Client: The target is a bacterial rhodanese domain-containing protein: MTQIGIIDANDFVSVLKENSNLNILDIRTAIEFENLSLDYPVTHTPLHEINVKEHPKTDKETYILCKAGPRAFKLAEALATNGHENLIVIDGGMISCKSCGAAVKESNTPAPMEEIMQAVQSSFQKFMMDNS
The starting minibinder is: QSEFMKEFKKFAEYLEKDPREVRDIFRNRRKFRKFSKKLQKKFGLSREKAEMYLFMFLDFGERDIFKQ

Computed backbone of the complex, before any changes:
């Protein structure tokens, strides 16, 4: 199995400030993304929309972003099992990136946490069913 | 409050009592699997649901889950 890279959020924020063309995959639900996202170009593909066997392979480093890290690591494991390389999980996720000073876009009317948790539950459940 | 939220909060309340045991466990597949099996038995959950709840607990943390 290909090794999965892990980058601390503070190191990742430094890389963001020095690079304008990073390949960042934000796998959070739409509701999470609308509430808070990086003010930096990302590919936003919710986890439940990802089919690991069909996801395109690349030679570029792919930084996988979720809320705190666990979903990103789960996806990275599945992708690595399917031959993907150059996968880097952002340790601490979106929450740590914000705490470390990343530029963000933040909603003035964020959805309540219970609604977010229900969306994440559904998203994770579908991913597991589709990509067992 | 949904059935999902009621069940998940009970699960999270149990994990909160010893959070060190679960911290970073998602990075070690053997430890994660063993721990997930114990939780499946304790709460009567399917593997898929126990794993989902465990990942959600690690992802959201107690402040978000319990809203103080």
């Amino acid at each position: 199995m290909t090794q999965i890279g892990i980058i601390d959020a503070n190191d990742f924020v430094s890389v963001l400030k020095e690079n304008s063309n990073l390949n960042i995959l934000d796998i959070r639900t739409a509701i999470e993304f609308e509430n808070l996202s990086l003010d930096y170009p990302v590919t936003h593909t919710p986890l439940h929309e990802i089919n690991v066997k069909e996801h395109p392979k690349t030679d570029k480093e792919t930084y996988i972003l979720c809320k705190a890290g666990p979903r990103a690591f789960k996806l990275a494991e599945a992708l690595a099992t399917n031959g993907h390389e150059n996968l880097i999980v952002i340790d601490g996720g979106m929450i740590s990136c914000k705490s470390c000073g990343a530029a963000v876009k933040e909603s003035n009317t964020p959805a309540p946490m219970e609604e977010i948790m229900q969306a994440v539950q559904s998203s994770f459940q579908k991913f597991m069913m589709d990509n067992s | 409050q949904s059935e999902f939220m009621k069940e998940f909060k009970k699960f999270a309340e149990y994990l909160e009592k010893d959070p060190r045991e679960v911290r970073d466990i998602f990075r070690n597949r053997r430890k994660f699997r063993k721990f997930s099996k114990k939780l499946q038995k304790k709460f009567g959950l399917s593997r898929e649901k126990a794993e989902m709840y465990l990942f959600m607990f690690l992802d959201f943390g107690e402040r978000d889950i319990f809203k103080q």

Consultant: All structures and binding effects here are computed predictions that only experiments could confirm.

Client: What does E48M+F55Y do to the binder?

Consultant: Glu48 has no stable target contact, while Phe55 rests against the target's Pro70, Lys74 and Phe124. Predicted affinity rises, and this variant becomes the baseline. Tyr55 keeps those partners, and Met48 reaches the target's Met128 and Met129. The added hydrophobic contact may explain the gain, though neither mutation is tested alone.

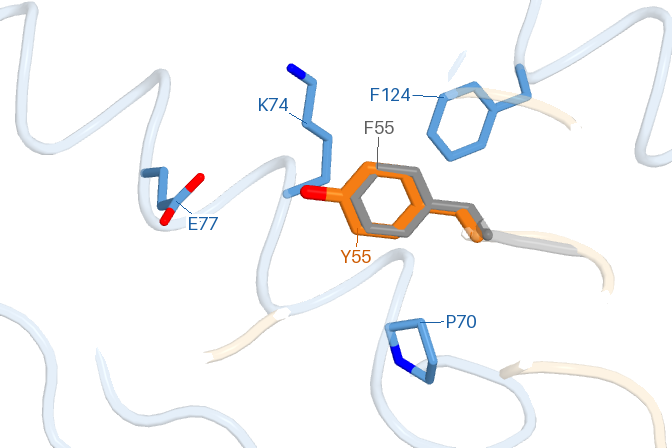
F55Y beside target Pro70, Lys74, Glu77 and Phe124, with the old side chain gray, the new one orange and target residues blue. Throughout, dashed lines are the polar contacts of just the one model drawn; the text follows the consensus of the predictions, so the two can differ.

Client: What about adding F26Y+L58N?

Consultant: Phe26 lies against the target's Gly69, Pro70 and Phe73, and Leu58 also meets Pro70. The variant ranks better, so both mutations join the baseline. Tyr26 retains Pro70 and Phe73, while Asn58 only grazes target Ala68 and Pro70. Binder Arg27 gains contact with Phe73, and binder Met56 loses target Met117. These shifts don't clearly explain the improvement.

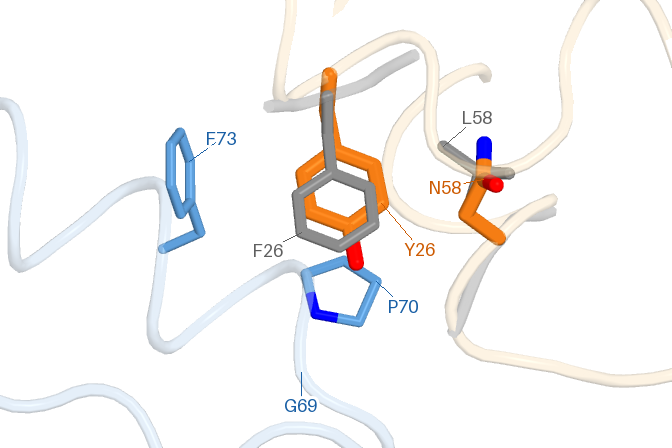
F26Y and L58N near target Gly69, Pro70 and Phe73.

Client: How does F4Q+F60Y fare?

Consultant: Phe4 contacts the target's Met117, Gln118 and Gln121; Phe60 sits among its Lys67, Met113, Ile116, Met117 and Val120. Predicted affinity falls sharply, so the baseline stays. Gln4 hydrogen-bonds to target Gln121 and Gln125 but loses Met117 and Gln118. Tyr60 keeps its neighbours and adds a hydrogen bond to target Glu32. The new bonds probably cannot repay the lost aromatic packing or the cost of burying a hydroxyl.

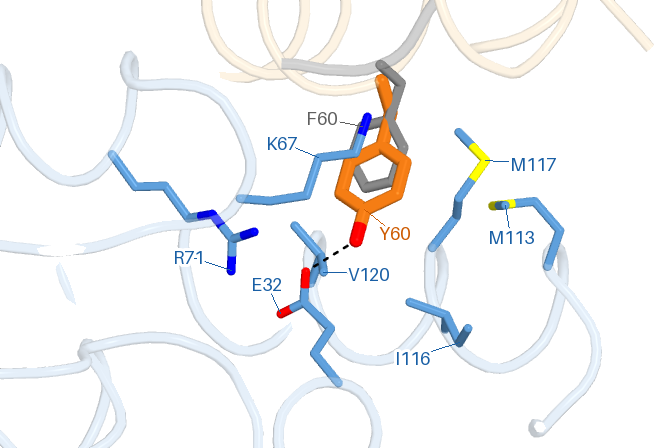
F60Y among target Glu32, Lys67, Met113, Ile116, Met117 and Val120.

Client: And L15A+E16S, in the binder's first helix?

Consultant: Neither Leu15 nor Glu16 contacts the target consistently. Predicted affinity is essentially unchanged, and the mutations are not kept. The smaller Ala15 and Ser16 also stay off the interface, which likely explains the indifference.

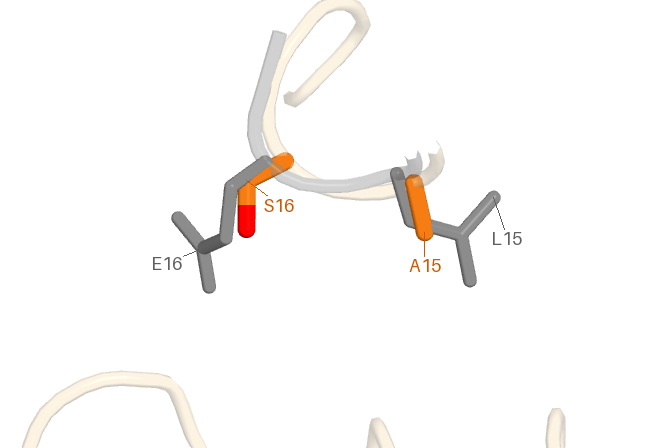
L15A and E16S, with no target residue close enough to draw.

Client: What happens with E51A+M56I?

Consultant: Glu51 brushes the target's Met128, and Met56 lies against its Val120 and Gln121. The variant ranks about the same, leaving the baseline in place. Ala51 still brushes Met128, and the branched Ile56 keeps only Gln121. Binder Ile65 gains packing against target Met117, perhaps offsetting that loss.

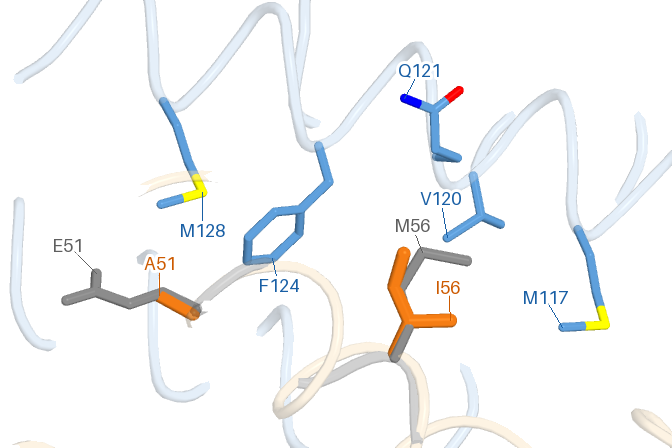
M56I and E51A near target Val120, Gln121, Phe124 and Met128.

Client: How about F8W+Y26E?

Consultant: Phe8 only skims the target's Met117, while Tyr26 rests on its Pro70 and Phe73. This one comes out far behind in the prediction. Trp8 meets Met117 more fully, and Glu26 keeps both partners. A carboxylate is probably a poor substitute for an aromatic ring against those nonpolar rings, though tryptophan's bulk could also hurt.

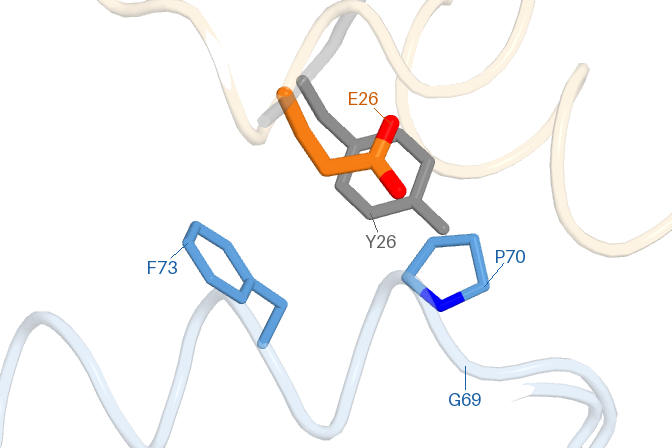
Y26E beside target Gly69, Pro70 and Phe73.

Client: What is the effect of M5Y+N58Q?

Consultant: Met5 contacts the target's Glu114 and Met117, and Asn58 lightly touches its Ala68 and Pro70. The predicted effect is negative. Both replacements keep the same contacts, and binder Ile65 gains Met117, so the cause is unclear. Flexible methionine may simply fit better than a rigid ring.

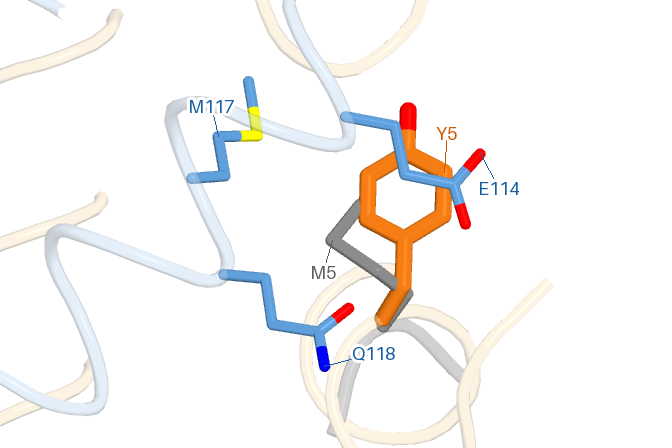
M5Y beside target Glu114, Met117 and Gln118.

Client: Where does F60W+Q68D land?

Consultant: Phe60 occupies the target patch of Lys67, Met113, Ile116, Met117 and Val120, while the binder's terminal Gln68 just reaches Met113. Predicted affinity decreases greatly. Trp60 touches the same residues, and Asp68 has no lasting contact. Since the Tyr60 variant also suffers, the site may prefer phenylalanine's size and lack of polar groups, although both variants carry a second mutation.

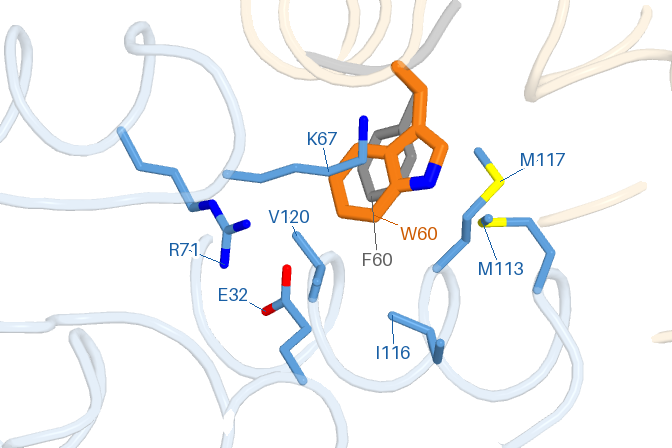
F60W among target Lys67, Met113, Ile116, Met117 and Val120.

Client: And F4L+Y26K?

Consultant: Phe4 spans the target's Met117, Gln118 and Gln121, and Tyr26 covers its Pro70 and Phe73. The variant ranks far worse. Leu4 retains only Gln121, Lys26 hardly reaches Phe73, and binder Arg27 loses its Phe73 contact. Removing both rings probably thins the packing at two separate parts of the interface.

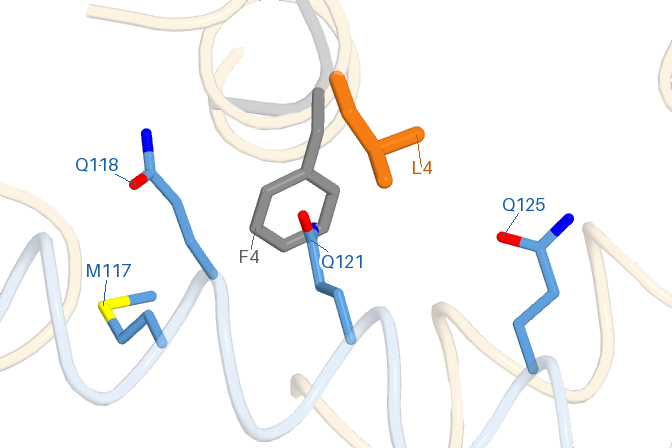
F4L near target Met117, Gln118, Gln121 and Gln125.

Client: What does M52Y+D64M give?

Consultant: Met52 nestles against the target's Gln121, Phe124 and Gln125. Asp64 forms a salt bridge with target Lys67 and touches Met113. There is a large fall in predicted affinity. Tyr52 keeps its partners and adds a hydrogen bond to Gln121, while Met64 keeps only Met113. The lost charge pair is a plausible cause, though the ring at binder position 52 could also fit poorly.

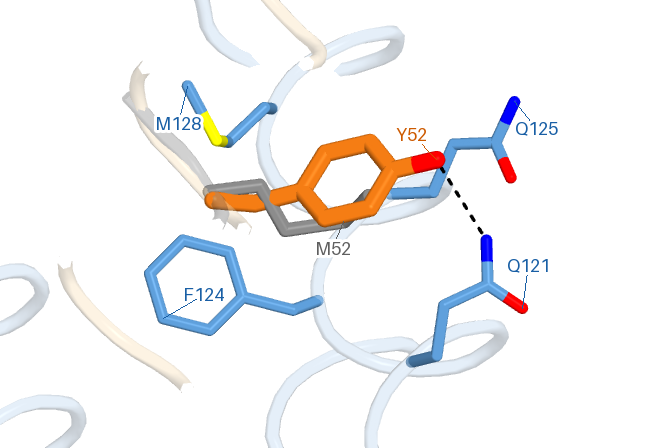
M52Y beside target Gln121, Phe124, Gln125 and Met128.

Client: How does R27A+D64N compare with the baseline?

Consultant: Arg27 pairs with the target's Asp91 and leans on its Phe73; Asp64 pairs with its Lys67 and meets Met113. The variant comes out well behind in the prediction. Ala27 only grazes Phe73, and Asn64 has no stable contact. Both salt bridges disappear, suggesting that charge matters: asparagine resembles aspartate in shape but is neutral.

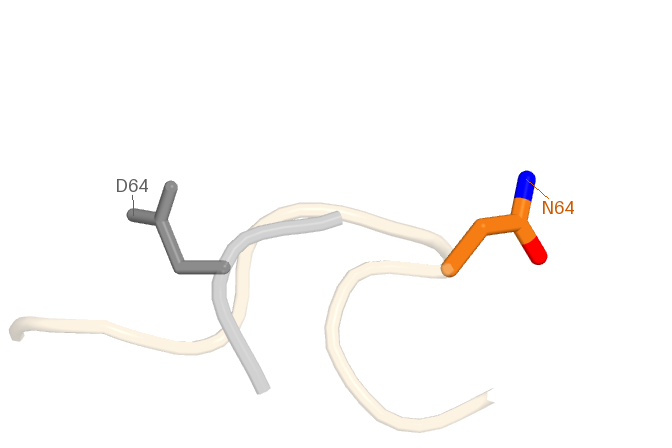
D64N, with the old binder laid onto the new pose and no target residue close enough to draw.

Client: What about Y26F+I65F?

Consultant: Tyr26 sits on the target's Pro70 and Phe73, and Ile65 has marginal contact with its Met117. Predicted affinity falls steeply. Phe26 keeps both partners and regains target Gly69, while Phe65 presses against Met117. The contacts don't explain the loss. Crowding by Phe65 or removal of the tyrosine hydroxyl could contribute.

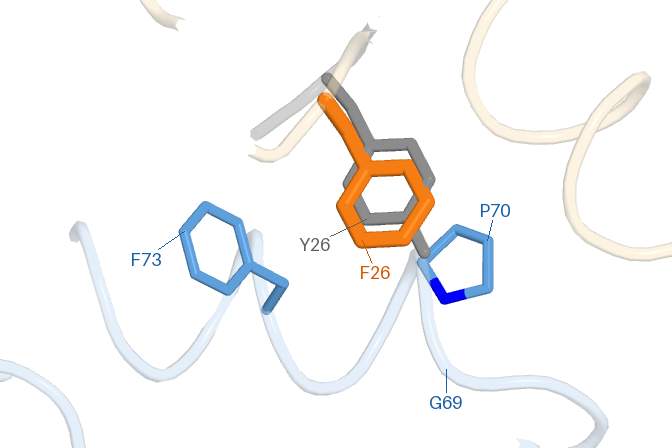
Y26F beside target Gly69, Pro70 and Phe73.

Client: What comes of M5W+Y55R?

Consultant: Met5 touches the target's Glu114 and Met117, and Tyr55 its Pro70, Lys74 and Phe124. The predicted effect is strongly negative. The binder cannot be placed reliably, so its new contacts are unknown. Arginine might be repelled by Lys74, and tryptophan might be too bulky, but both ideas are conjecture.

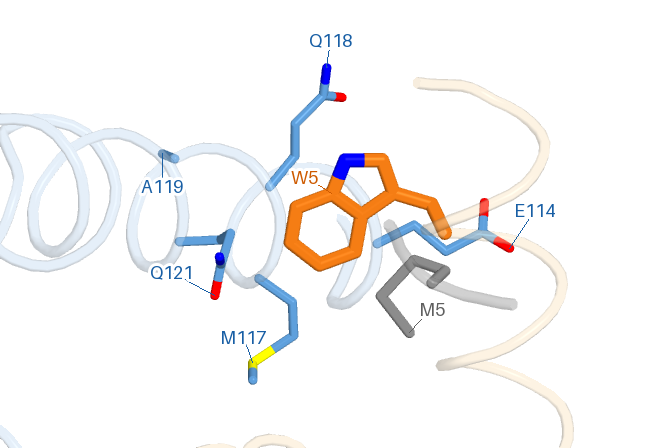
M5W with target Glu114, Met117, Gln118 and Gln121.

Client: And S2E+D59N?

Consultant: Ser2 hydrogen-bonds to the target's Gln118. Asp59 forms a salt bridge with target Arg71, touches Pro70, hydrogen-bonds to the Ala68 backbone and uses its own backbone to bond with Lys67. The variant ranks much worse. Glu2 has no steady partner, and Asn59 keeps only the Lys67 bond. Binder Phe4 and Met5 also lose contacts, although binder Lys9 gains target Glu114 and binder Met56 regains Met117. Neutralizing Asp59 probably unravels its polar network, while S2E may unsettle the neighbouring helix.

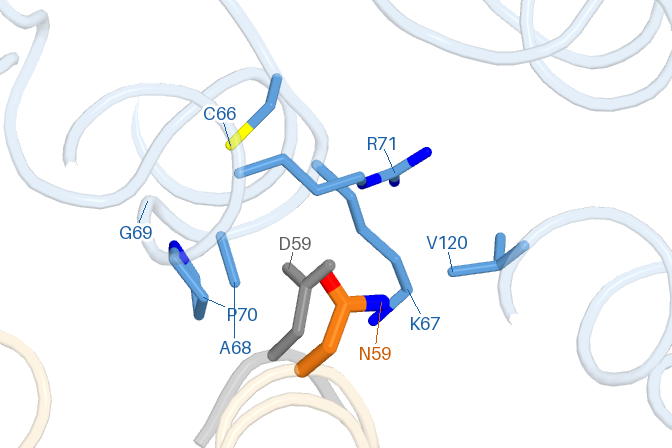
D59N near target Lys67, Ala68, Pro70 and Arg71.

Client: How does F4Y+M56S do?

Consultant: Phe4 lies along the target's Met117, Gln118 and Gln121, and Met56 meets Val120 and Gln121 on the same target helix. Predicted affinity decreases sharply. Tyr4 keeps only Gln121, and Ser56 loses its partners. Nearby contacts rearrange, with binder Met52 trading target Phe124 for Met128. Small, polar serine may leave a gap, and tyrosine may sit differently against the helix.

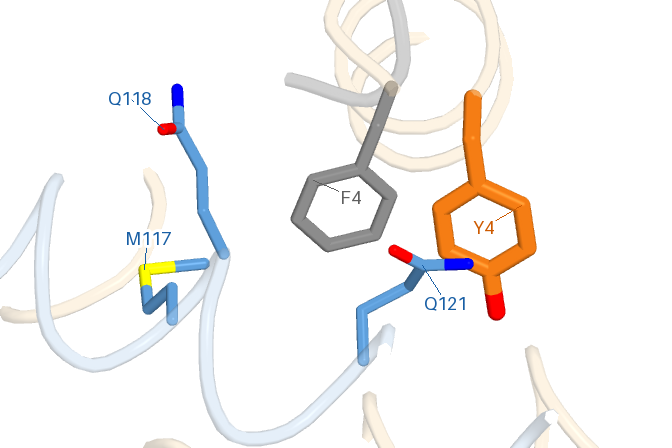
F4Y beside target Met117, Gln118 and Gln121.

Client: What happens with F4L+R27M?

Consultant: Phe4 again starts on the target's Met117, Gln118 and Gln121, while Arg27 engages its Phe73 and Asp91. The prediction puts this variant far behind. Leu4 loses Met117, Met27 only brushes Phe73 and Asp91, and binder Met56 loses target Val120. Leucine's smaller surface and methionine's lack of charge probably both contribute.

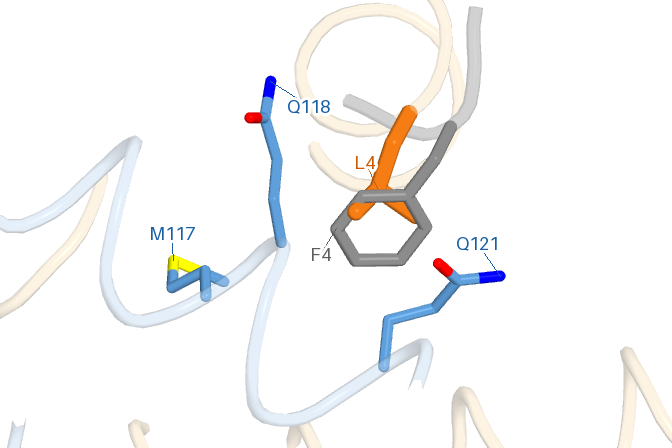
F4L with target Met117, Gln118, Gln121 and Gln125.

Client: And F4Y+N58R?

Consultant: Phe4 has those same target partners, and Asn58 skims the target's Ala68 and Pro70. Predicted affinity falls a long way. Tyr4 keeps its packing and hydrogen-bonds to the target's Met117 backbone. Arg58 bonds to the Ala68 backbone, rests on Pro70 and forms a salt bridge with target Asp91. However, binder Asp59 loses Pro70, and binder Asp64 loses target Lys67 and Met113. The new interactions seem to displace more valuable ones.

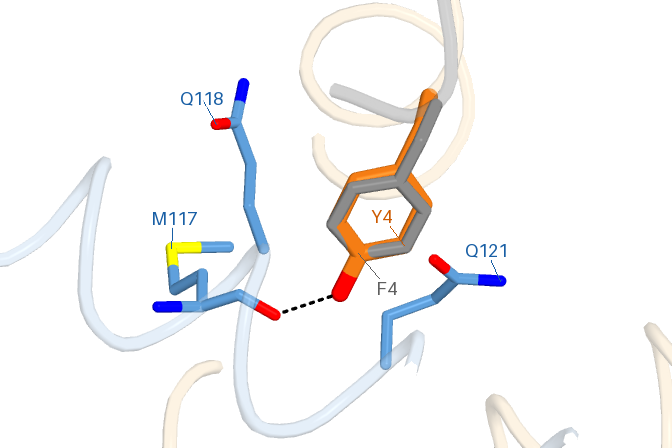
F4Y near target Met117, Gln118 and Gln121.

Client: Which design ranks best overall?

Consultant: The baseline carrying F26Y+E48M+F55Y+L58N ranks far better than the start, and its interface is predicted with confidence: QSEFMKEFKKFAEYLEKDPREVRDIYRNRRKFRKFSKKLQKKFGLSRMKAEMYLYMFNDFGERDIFKQ

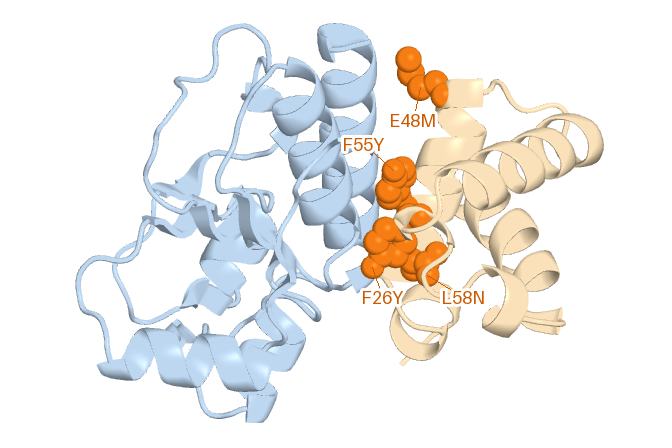
The final complex, with the target pale blue, the binder pale orange and side chains that differ from the start as orange spheres.

Client: What does this target want from a binder?

Consultant: The predictions favor close nonpolar packing supported by salt bridges, though paired mutations make each position's role an inference. Along the target helix from Met113 to Met129, they favor phenylalanine at binder positions 4 and 60 and methionine at 5, 48, 52 and 56, with isoleucine apparently tolerated at 56. Around the target's Pro70, they favor aromatic rings, namely binder Tyr26 and Tyr55, with a small polar Asn58 nearby. Binder Arg27, Asp59 and Asp64 supply the charges that complement target Asp91, Arg71 and Lys67, respectively.

The predictions argue against neutralizing those charges, putting charged side chains at binder positions 26 or 55, replacing Phe4 or Phe60, or adding rings at 5 or 65. Extra hydrogen bonds are no guarantee of higher predicted affinity, especially when existing packing or charge pairs give way.